# Nanobody variants against a Pontibacter DUF7674 domain-containing protein

The target was the DUF7674 domain-containing protein from Pontibacter.

Target sequence: MLSEQESIEIMLKLFPEFKDKLEEHRDSWGDNKYEFGLEMAQFSSLAYDKIKSGTEEDIIKLADFAEQMLADGNEIVRWAVKYEYLENITNNDGERDFPIERFTKKLKPLSVEFCKELDKGWGTKTTGIY

Starting nanobody, numbered sequentially along the chain: QGQLVESGGGLVQPGGSLRLSCADAGSFFRNYYLGWYRQAPGKERELVARISHRGDTDYADFVKGRFTISRDNAKSTLYLQMNSLKPEDTAMYYCAKGRRVGDEVIFSYWGQGTRVTVSA

The two are predicted to dock like this:
């Protein structure tokens, strides 16, 4: 199973530019496992920007990252990719023209399953996965 | 030291008012449930108020209409307006953010707290 640190290393391999965001937030974090969730949320902010203006290759990497973390991650990593990555990207209340289907149409089975679970809980229907 | 920073605490006389603020430096503030907790010396931390991502509020019974929780998503800031303060409200006040998981809300991220002292 992938650890929190191994998942961070994967994020940095996929998108080296994430290093600057990550360094800004690491000075005050201790060994608290819930702080990893906030690092995942910073990566989801990068993902959000790539979905708006990045390449299709970038977006494939971001969708495949979610599936890899769900399949291979430890309990903390799996929780974070659900609630601090997939939920952040797909629960888009405010931006009218956000091209969510660039991302959701590339999602793999585990990621699609979770997004459908979110939809049941929220009474919503994530575009691009039905 | 985390992304949540409380402010607005201080010394106030009984019957007075304070407004606490909690600024979130993180992303996606609008998607979190938010809450205020307090801890008096020698006591366990207890919920004061919480507010959902949609604005639905819950208050502890001891609040009895004296406090109002609110959120400003544009400013990524949570507030607690405290009126009619009593000496028993003296505590460290913490803000928290969390997610709904199934039927419960789990608060995972906490501020460092702001001190409120109510005394003559």
């Amino acid at each position: 199973m992938l650890s929190e640190q191994e998942s961070i290393e994967i994020m940095l391999k996929l998108f080296p530019e994430f290093k600057d965001k990550l360094e800004e937030h690491r000075d005050s974090w201790g060994d608290n496992k819930y702080e990893f969730g906030l690092e995942m949320a910073q990566f989801s902010s990068l993902a959000y920007d790539k979905i708006k203006s990045g390449t299709e290759e970038d977006i494939i990497k971001l969708a495949d990252f979610a599936e890899q973390m769900l399949a291979d991650g430890n309990e903390i990593v799996r929780w974070a990719v659900k609630y601090e990555y997939l939920e952040n990207i797909t629960n888009n209340d405010g931006e009218r023209d956000f091209p969510i289907e660039r991302f959701t149409k590339k999602l793999k089975p585990l990621s699609v399953e979770f997004c459908k679970e979110l939809d049941k809980g929220w009474g919503t229907k994530t575009t691009g996965i039905y | 030291q985390g992304q949540l920073v409380e402010s607005g605490g201080g010394l106030v006389q009984p019957g007075g008012s304070l407004r606490l603020s909690c600024a979130d430096a993180g992303s996606f503030f609008r998607n979190y449930y938010l809450g205020w907790y307090r801890q008096a010396p020698g006591k366990e931390r207890e919920l004061v108020a919480r507010i959902s991502h949609r604005g639905d509020t819950d208050y502890a019974d001891f609040v009895k209409g004296r406090f109002t929780i609110s959120r400003d998503n544009a400013k990524s800031t949570l507030y607690l307006q405290m009126n009619s303060l009593k000496p028993e409200d003296t505590a460290m006040y913490y803000c928290a953010k969390g997610r709904r998981v199934g039927d419960e809300v789990i608060f995972s991220y906490w501020g460092q707290g702001t001190r409120v002292t109510v005394s003559a």

All structures and changes in binding described here were predicted by a model, and none was measured in the lab.

## Round 1: R54Y, K97M, R99M

The model predicted that R54Y, K97M and R99M together greatly weakened the interface, so the starting design remained the incumbent. R99, in CDR3, had formed salt bridges with target E84 and E87, packed against Y83, and hydrogen-bonded to N88 and the Y83 backbone. R54 in CDR2 and K97 in CDR3 had only grazed target W122 and L38, respectively. The variant could not be placed reliably. Losing the polar network of R99 was the likeliest cause, though no edit was isolated.

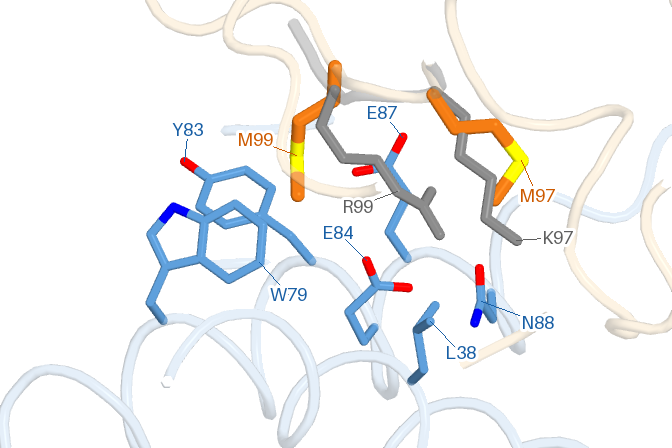
R99M and K97M laid onto the earlier pose, with old side chains gray, new ones orange, and target L38, W79, Y83, E84, E87 and N88 blue. Only one of the repeated predictions is pictured each time, with dashes for its possible hydrogen bonds; the discussion ignores those that don't recur across predictions.

## Round 2: Y33N, S52D, S108R

The variant with Y33N, S52D and S108R was predicted to enhance affinity and became the incumbent. In CDR3, R108 packed against target W79, which serine had scarcely reached. N33 in CDR1 and D52 in CDR2 brushed target W122, where their predecessors had made no stable contact, and binder R54 now packed against that ring too. Better coverage of both tryptophans may explain the gain, which belonged to the edits as a set.

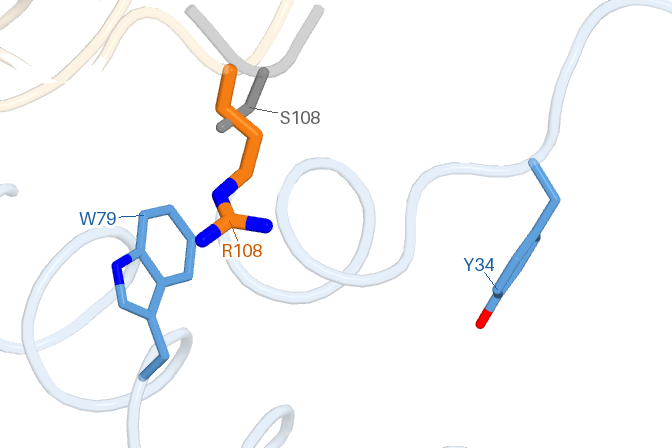
S108R beside target Y34 and W79.

## Round 3: Y109Q

With Y109Q, predicted binding went sharply downward. The CDR3 tyrosine had lain against target E35, L38 and E84 and hydrogen-bonded to E84. Glutamine gave no dependable pose, perhaps because a flexible amide cannot replace the broad face of a ring.

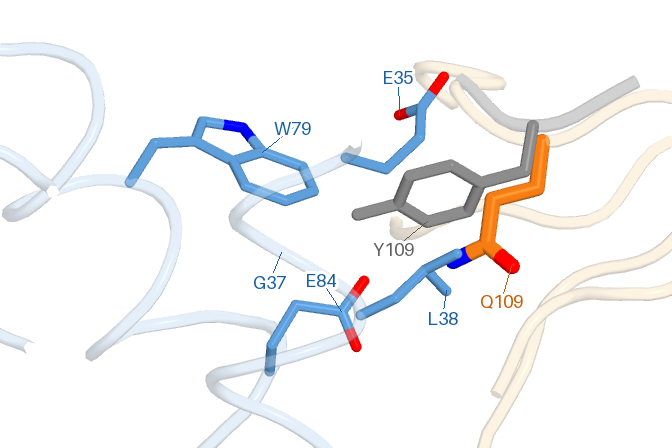
Y109Q among target E35, G37, L38, W79 and E84.

## Round 4: R108K

According to the model, R108K strengthened the interface, and it was carried forward. Both arginine and lysine packed against target W79 from CDR3. A long cationic side chain suits an indole ring, but the contacts did not explain the preference for lysine.

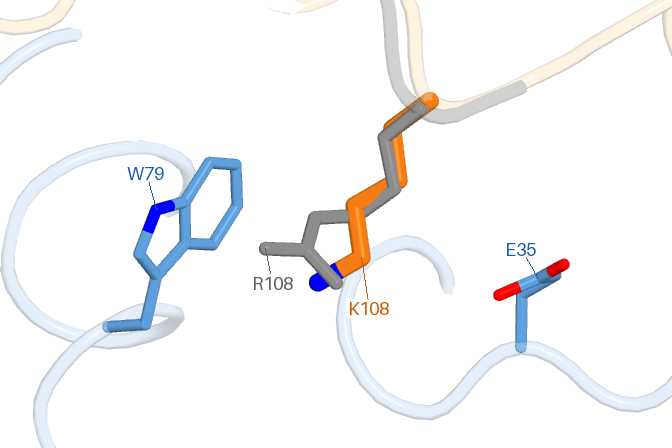
R108K beside target E35 and W79.

## Round 5: N33R

N33R was classed as strongly affinity-lowering in the prediction. The CDR1 asparagine had only skimmed target W122, whereas arginine formed a salt bridge with target D93 in a different binding pose. The new ion pair apparently did not compensate for leaving the incumbent's arrangement.

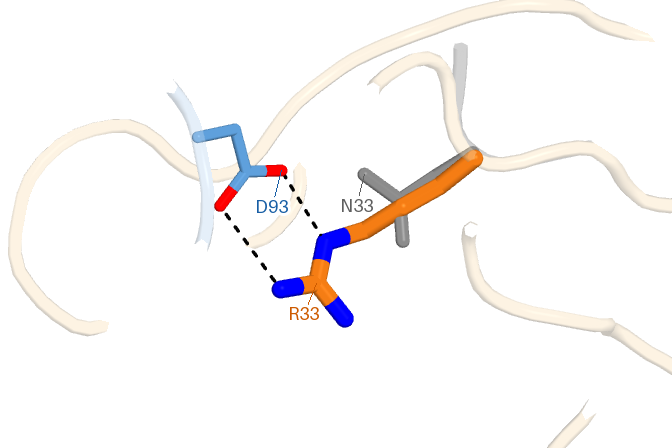
N33R and target D93, with the old binder laid onto the new pose.

## Round 6: Y109I

For Y109I, the direction of computed binding was steeply down. In the incumbent, Y109 covered target E35, G37, L38 and E84 and hydrogen-bonded to E84. The isoleucine variant had no convincing placement, suggesting that hydrophobic bulk alone was insufficient here.

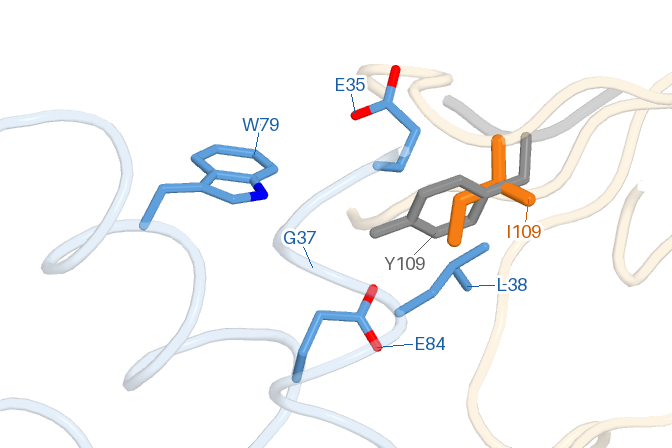
Y109I among target E35, G37, L38, W79 and E84.

## Round 7: Y32W

The model had Y32W weakening the interface severely. This CDR1 tyrosine had packed against target E84 and hydrogen-bonded to it. Tryptophan instead lay against target N91 and W122 in an altered pose. Larger and lacking the hydroxyl, it probably could not reproduce the fit against the carboxylate.

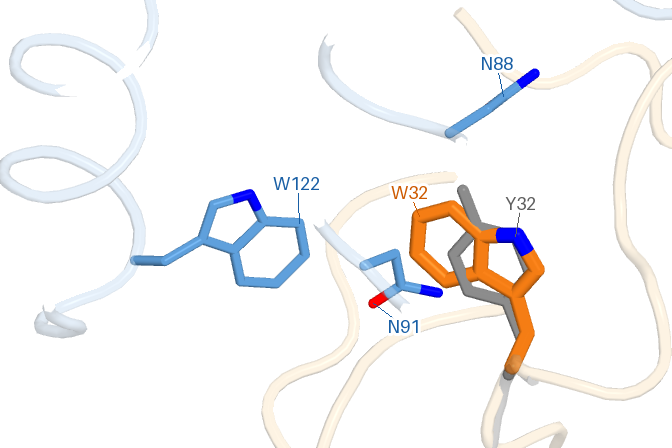
Y32W with target N88, N91 and W122, the old binder laid onto the new pose.

## Round 8: H53Y, R54M, R100D

The combination of H53Y, R54M and R100D was predicted to lower affinity greatly. All three original residues had packed against target W122. From CDR2, H53 had also hydrogen-bonded to target N91 and R54 to the W122 backbone, while R100 in CDR3 bonded to the target G121 backbone. No trustworthy pose emerged, plausibly because several hydrogen bonds around one patch were disturbed at once.

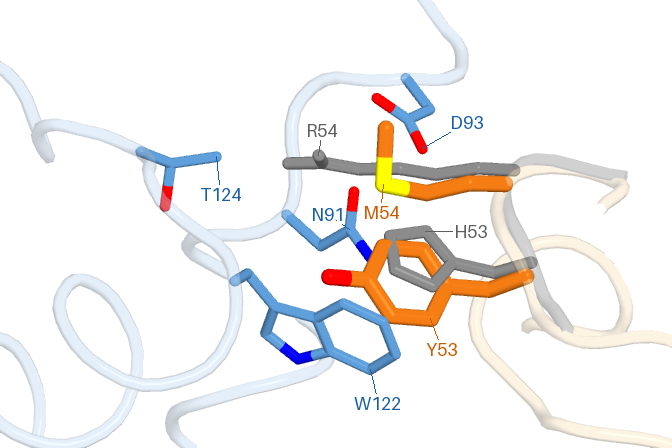
H53Y and R54M laid onto the earlier pose, with target N91, D93, W122 and T124.

## Round 9: F28Y, R30E, V101L

With F28Y, R30E and V101L, expected binding fell a long way. In CDR1, F28 had nestled among target S44, S45, Y48 and N88, while R30 lightly touched Y48 and G94. V101 in CDR3 had rested on target Y83. The model could not settle on a pose. Crowding by the larger side chains or the charge reversal could have been responsible.

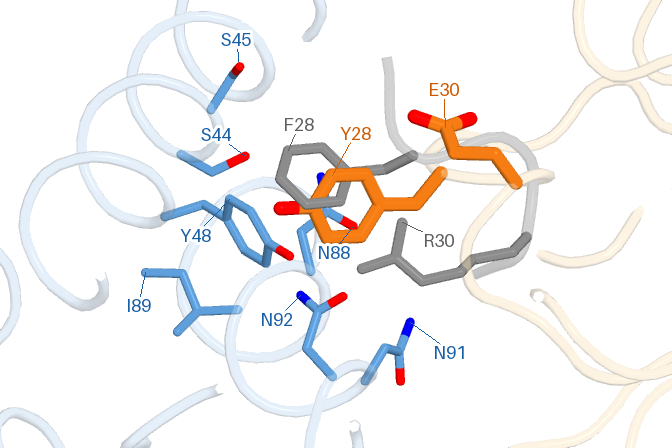
F28Y and R30E near target S44, S45, Y48, N88 and N91.

## Round 10: Y109T

The model indicated that Y109T left the interface far weaker, with no reliable binding geometry. Threonine retains a hydroxyl, but was presumably too short to deliver it to target E84 or to cover E35, G37 and L38 as tyrosine had.

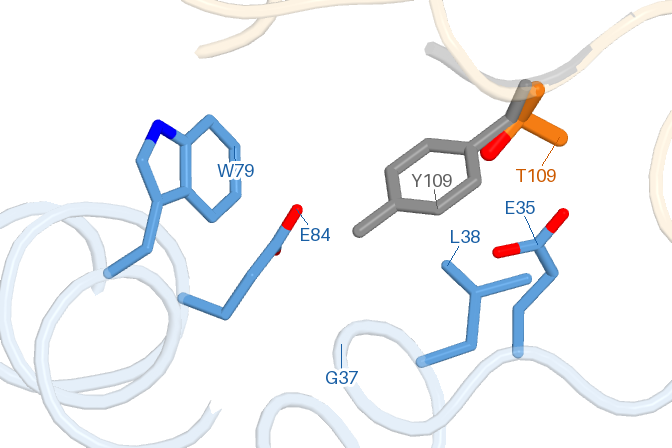
Y109T laid onto the earlier pose, with target E35, G37, L38, W79 and E84.

## Round 11: F28L

F28L came out as strongly affinity-lowering in the calculation. Leucine kept the contact with target N88 but lost the packing on S44, S45 and Y48. A new hydrogen bond from binder S27 to target Q42 did not make up the difference. The phenyl ring seemed necessary to span this helical surface.

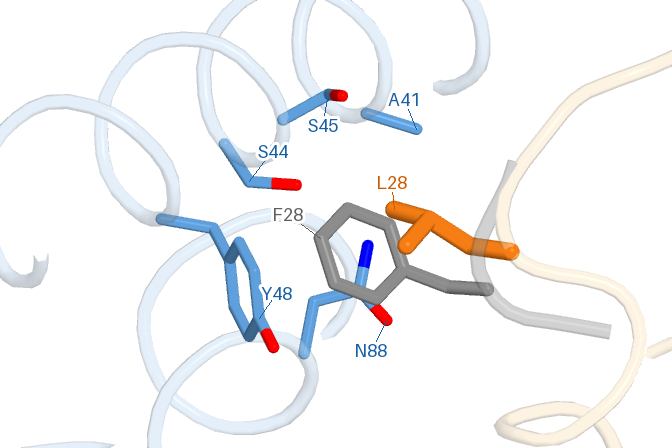
F28L among target A41, S44, S45, Y48 and N88.

## Round 12: N33D

For N33D, predicted binding moved downward. Aspartate grazed target W122 just as asparagine had, and binder Q112 gained a hydrogen bond to target N32, so the contacts did not explain the loss. Since the two side chains are nearly the same shape, the added charge was the natural suspect.

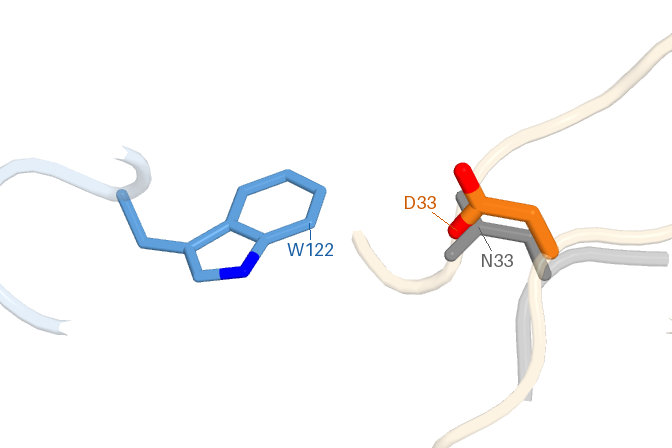
N33D beside target W122.

## Round 13: H53Y

In the model, H53Y left the interface about as strong, and the incumbent stayed. Tyrosine kept the packing on target W122 and traded the hydrogen bond to N91 for packing against it. This tolerance suggested that the loss in round 8 involved R54M, R100D or the combination of edits.

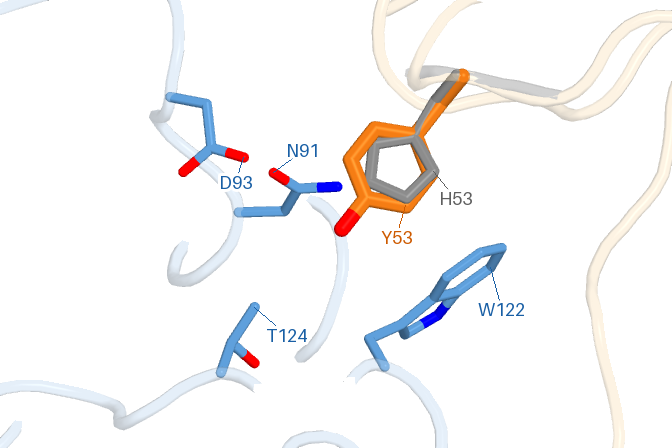
H53Y near target N91, D93, W122 and T124.

## Round 14: S27N

S27N was predicted to roughly preserve affinity and was not kept. The CDR1 serine had made glancing contact with target Q42 and S45, and asparagine hydrogen-bonded to Q42. That bond may have done little more than replace one to water.

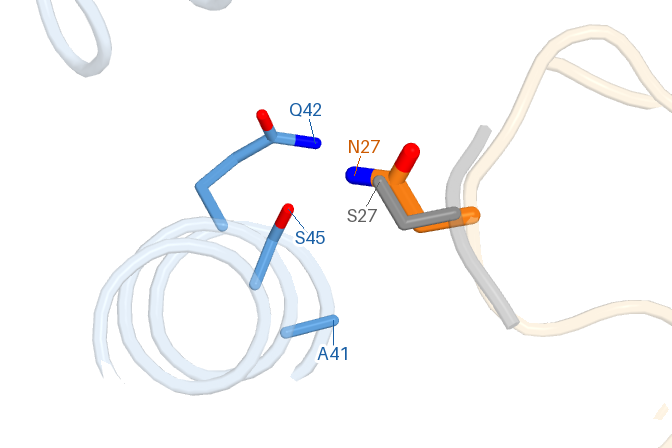
S27N near target A41, Q42 and S45.

## Round 15: D52K

With D52K, modelled binding declined. In the incumbent, D52 packed against target W122, whereas lysine found no lasting partner. Binder Q3 gained a hydrogen bond to target H25, but the lost CDR2 contact may have mattered more.

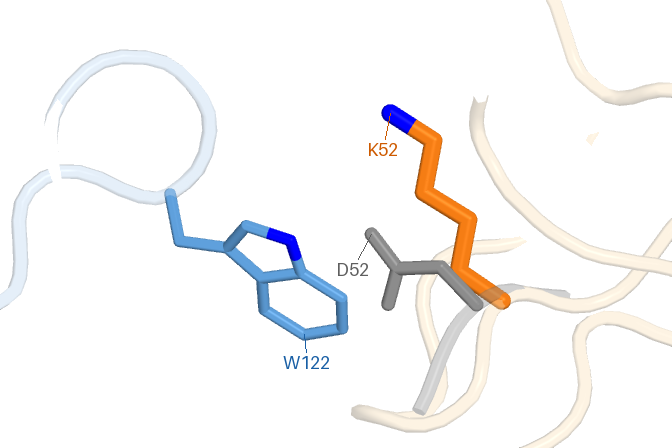
D52K and target W122.

## Round 16: Y109F

The model judged that Y109F greatly weakened the interface. Phenylalanine preserved the packing on target E35, G37, L38 and E84 but could not hydrogen-bond to E84. Elsewhere, binder D52 lost its packing on target W122, and binder Q112 gained a hydrogen bond to target N32. Taken with the glutamine, isoleucine and threonine variants, this implied that position 109 needed both ring and hydroxyl.

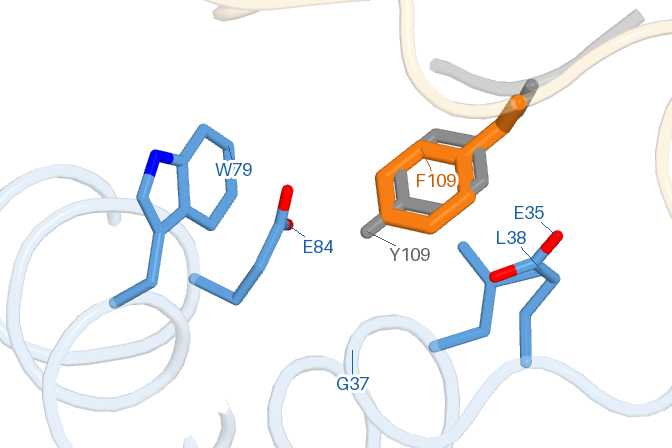
Y109F among target E35, G37, L38, W79 and E84.

## Round 17: R30N, R99K, R100P

The variant carrying R30N, R99K and R100P had much lower predicted affinity. N30 gave up faint contacts with target Y48 and G94. K99 retained the arginine's contacts and added a salt bridge to target E87. P100 still packed on target W122 but lost both the packing and the backbone hydrogen bond at G121.

Binder F28 and D52 also slipped off target Y48 and W122, respectively, while binder Q3 and N31 gained hydrogen bonds to target H25 and N88. Proline, which has no donor and constrains the loop, was a plausible but unproven culprit.

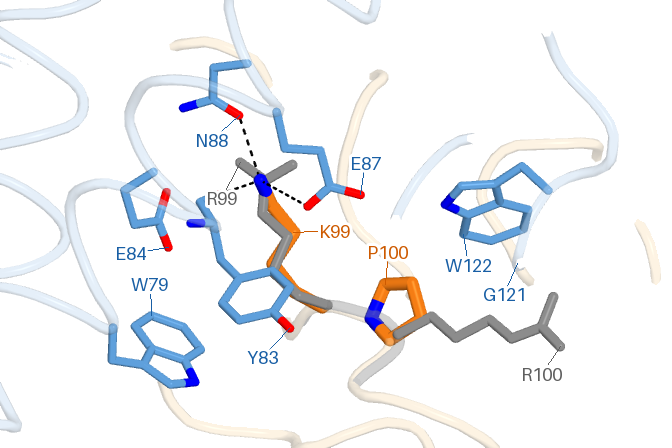
R99K and R100P with target W79, Y83, E84, E87, N88, G121 and W122.

## Round 18: H53K

For H53K, the direction of predicted binding was upward, and the variant became the incumbent. Lysine kept the packing on target W122 and exchanged the hydrogen bond to N91 for a salt bridge with E87. Histidine and tyrosine had also packed on W122 and fared alike, so the ion pair probably supplied the gain.

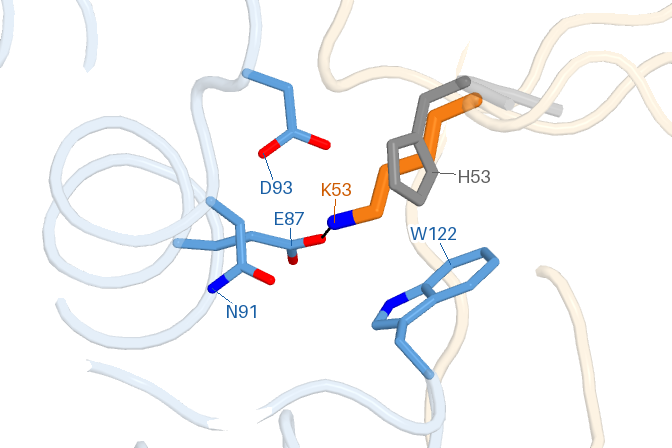
H53K with target E87, N91, D93 and W122.

## The design with Y33N, S52D, H53K and S108K

The best design combined the edits retained in rounds 2, 4 and 18. It was predicted to bind far better than the start, with a confidently modelled interface.

Final sequence: QGQLVESGGGLVQPGGSLRLSCADAGSFFRNYNLGWYRQAPGKERELVARIDKRGDTDYADFVKGRFTISRDNAKSTLYLQMNSLKPEDTAMYYCAKGRRVGDEVIFKYWGQGTRVTVSA

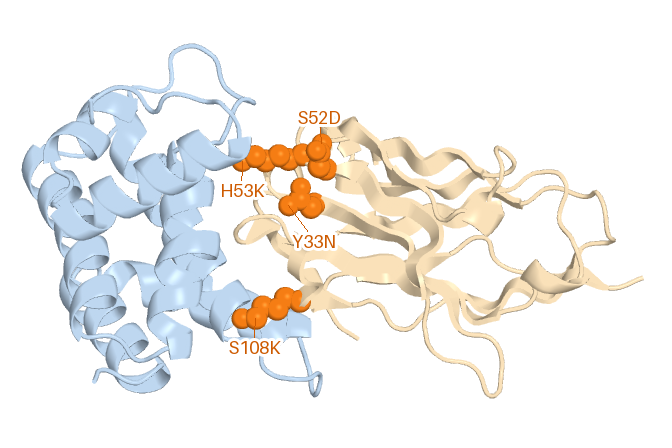
The whole final complex, with the target pale blue, the binder pale orange and the side chains that differ from the start as orange spheres.

## What this target wants from a binder

On the target's helices, the predictions favored tyrosines at binder positions 32 and 109, each hydrogen-bonded to target E84, and phenylalanine at 28 spanning target S44, S45, Y48 and N88. The best design also paired R99 with target E84 and E87, and set V101 against target Y83. Against target W79, lysine was preferred to arginine at binder position 108.

Around target W122, the predictions favored packing from binder D52, K53, R54 and R100. The lysine also reached target E87, while the arginines hydrogen-bonded to the target backbone, although neither arginine was tested alone.

The predictions argued against replacing binder F28, Y32 or Y109, even conservatively, and against arginine or aspartate at 33 or lysine at 52. Every combination that removed R99 or R100 also fared badly. An extra hydrogen bond or salt bridge did not by itself improve predicted binding, particularly when existing packing or the pose was lost.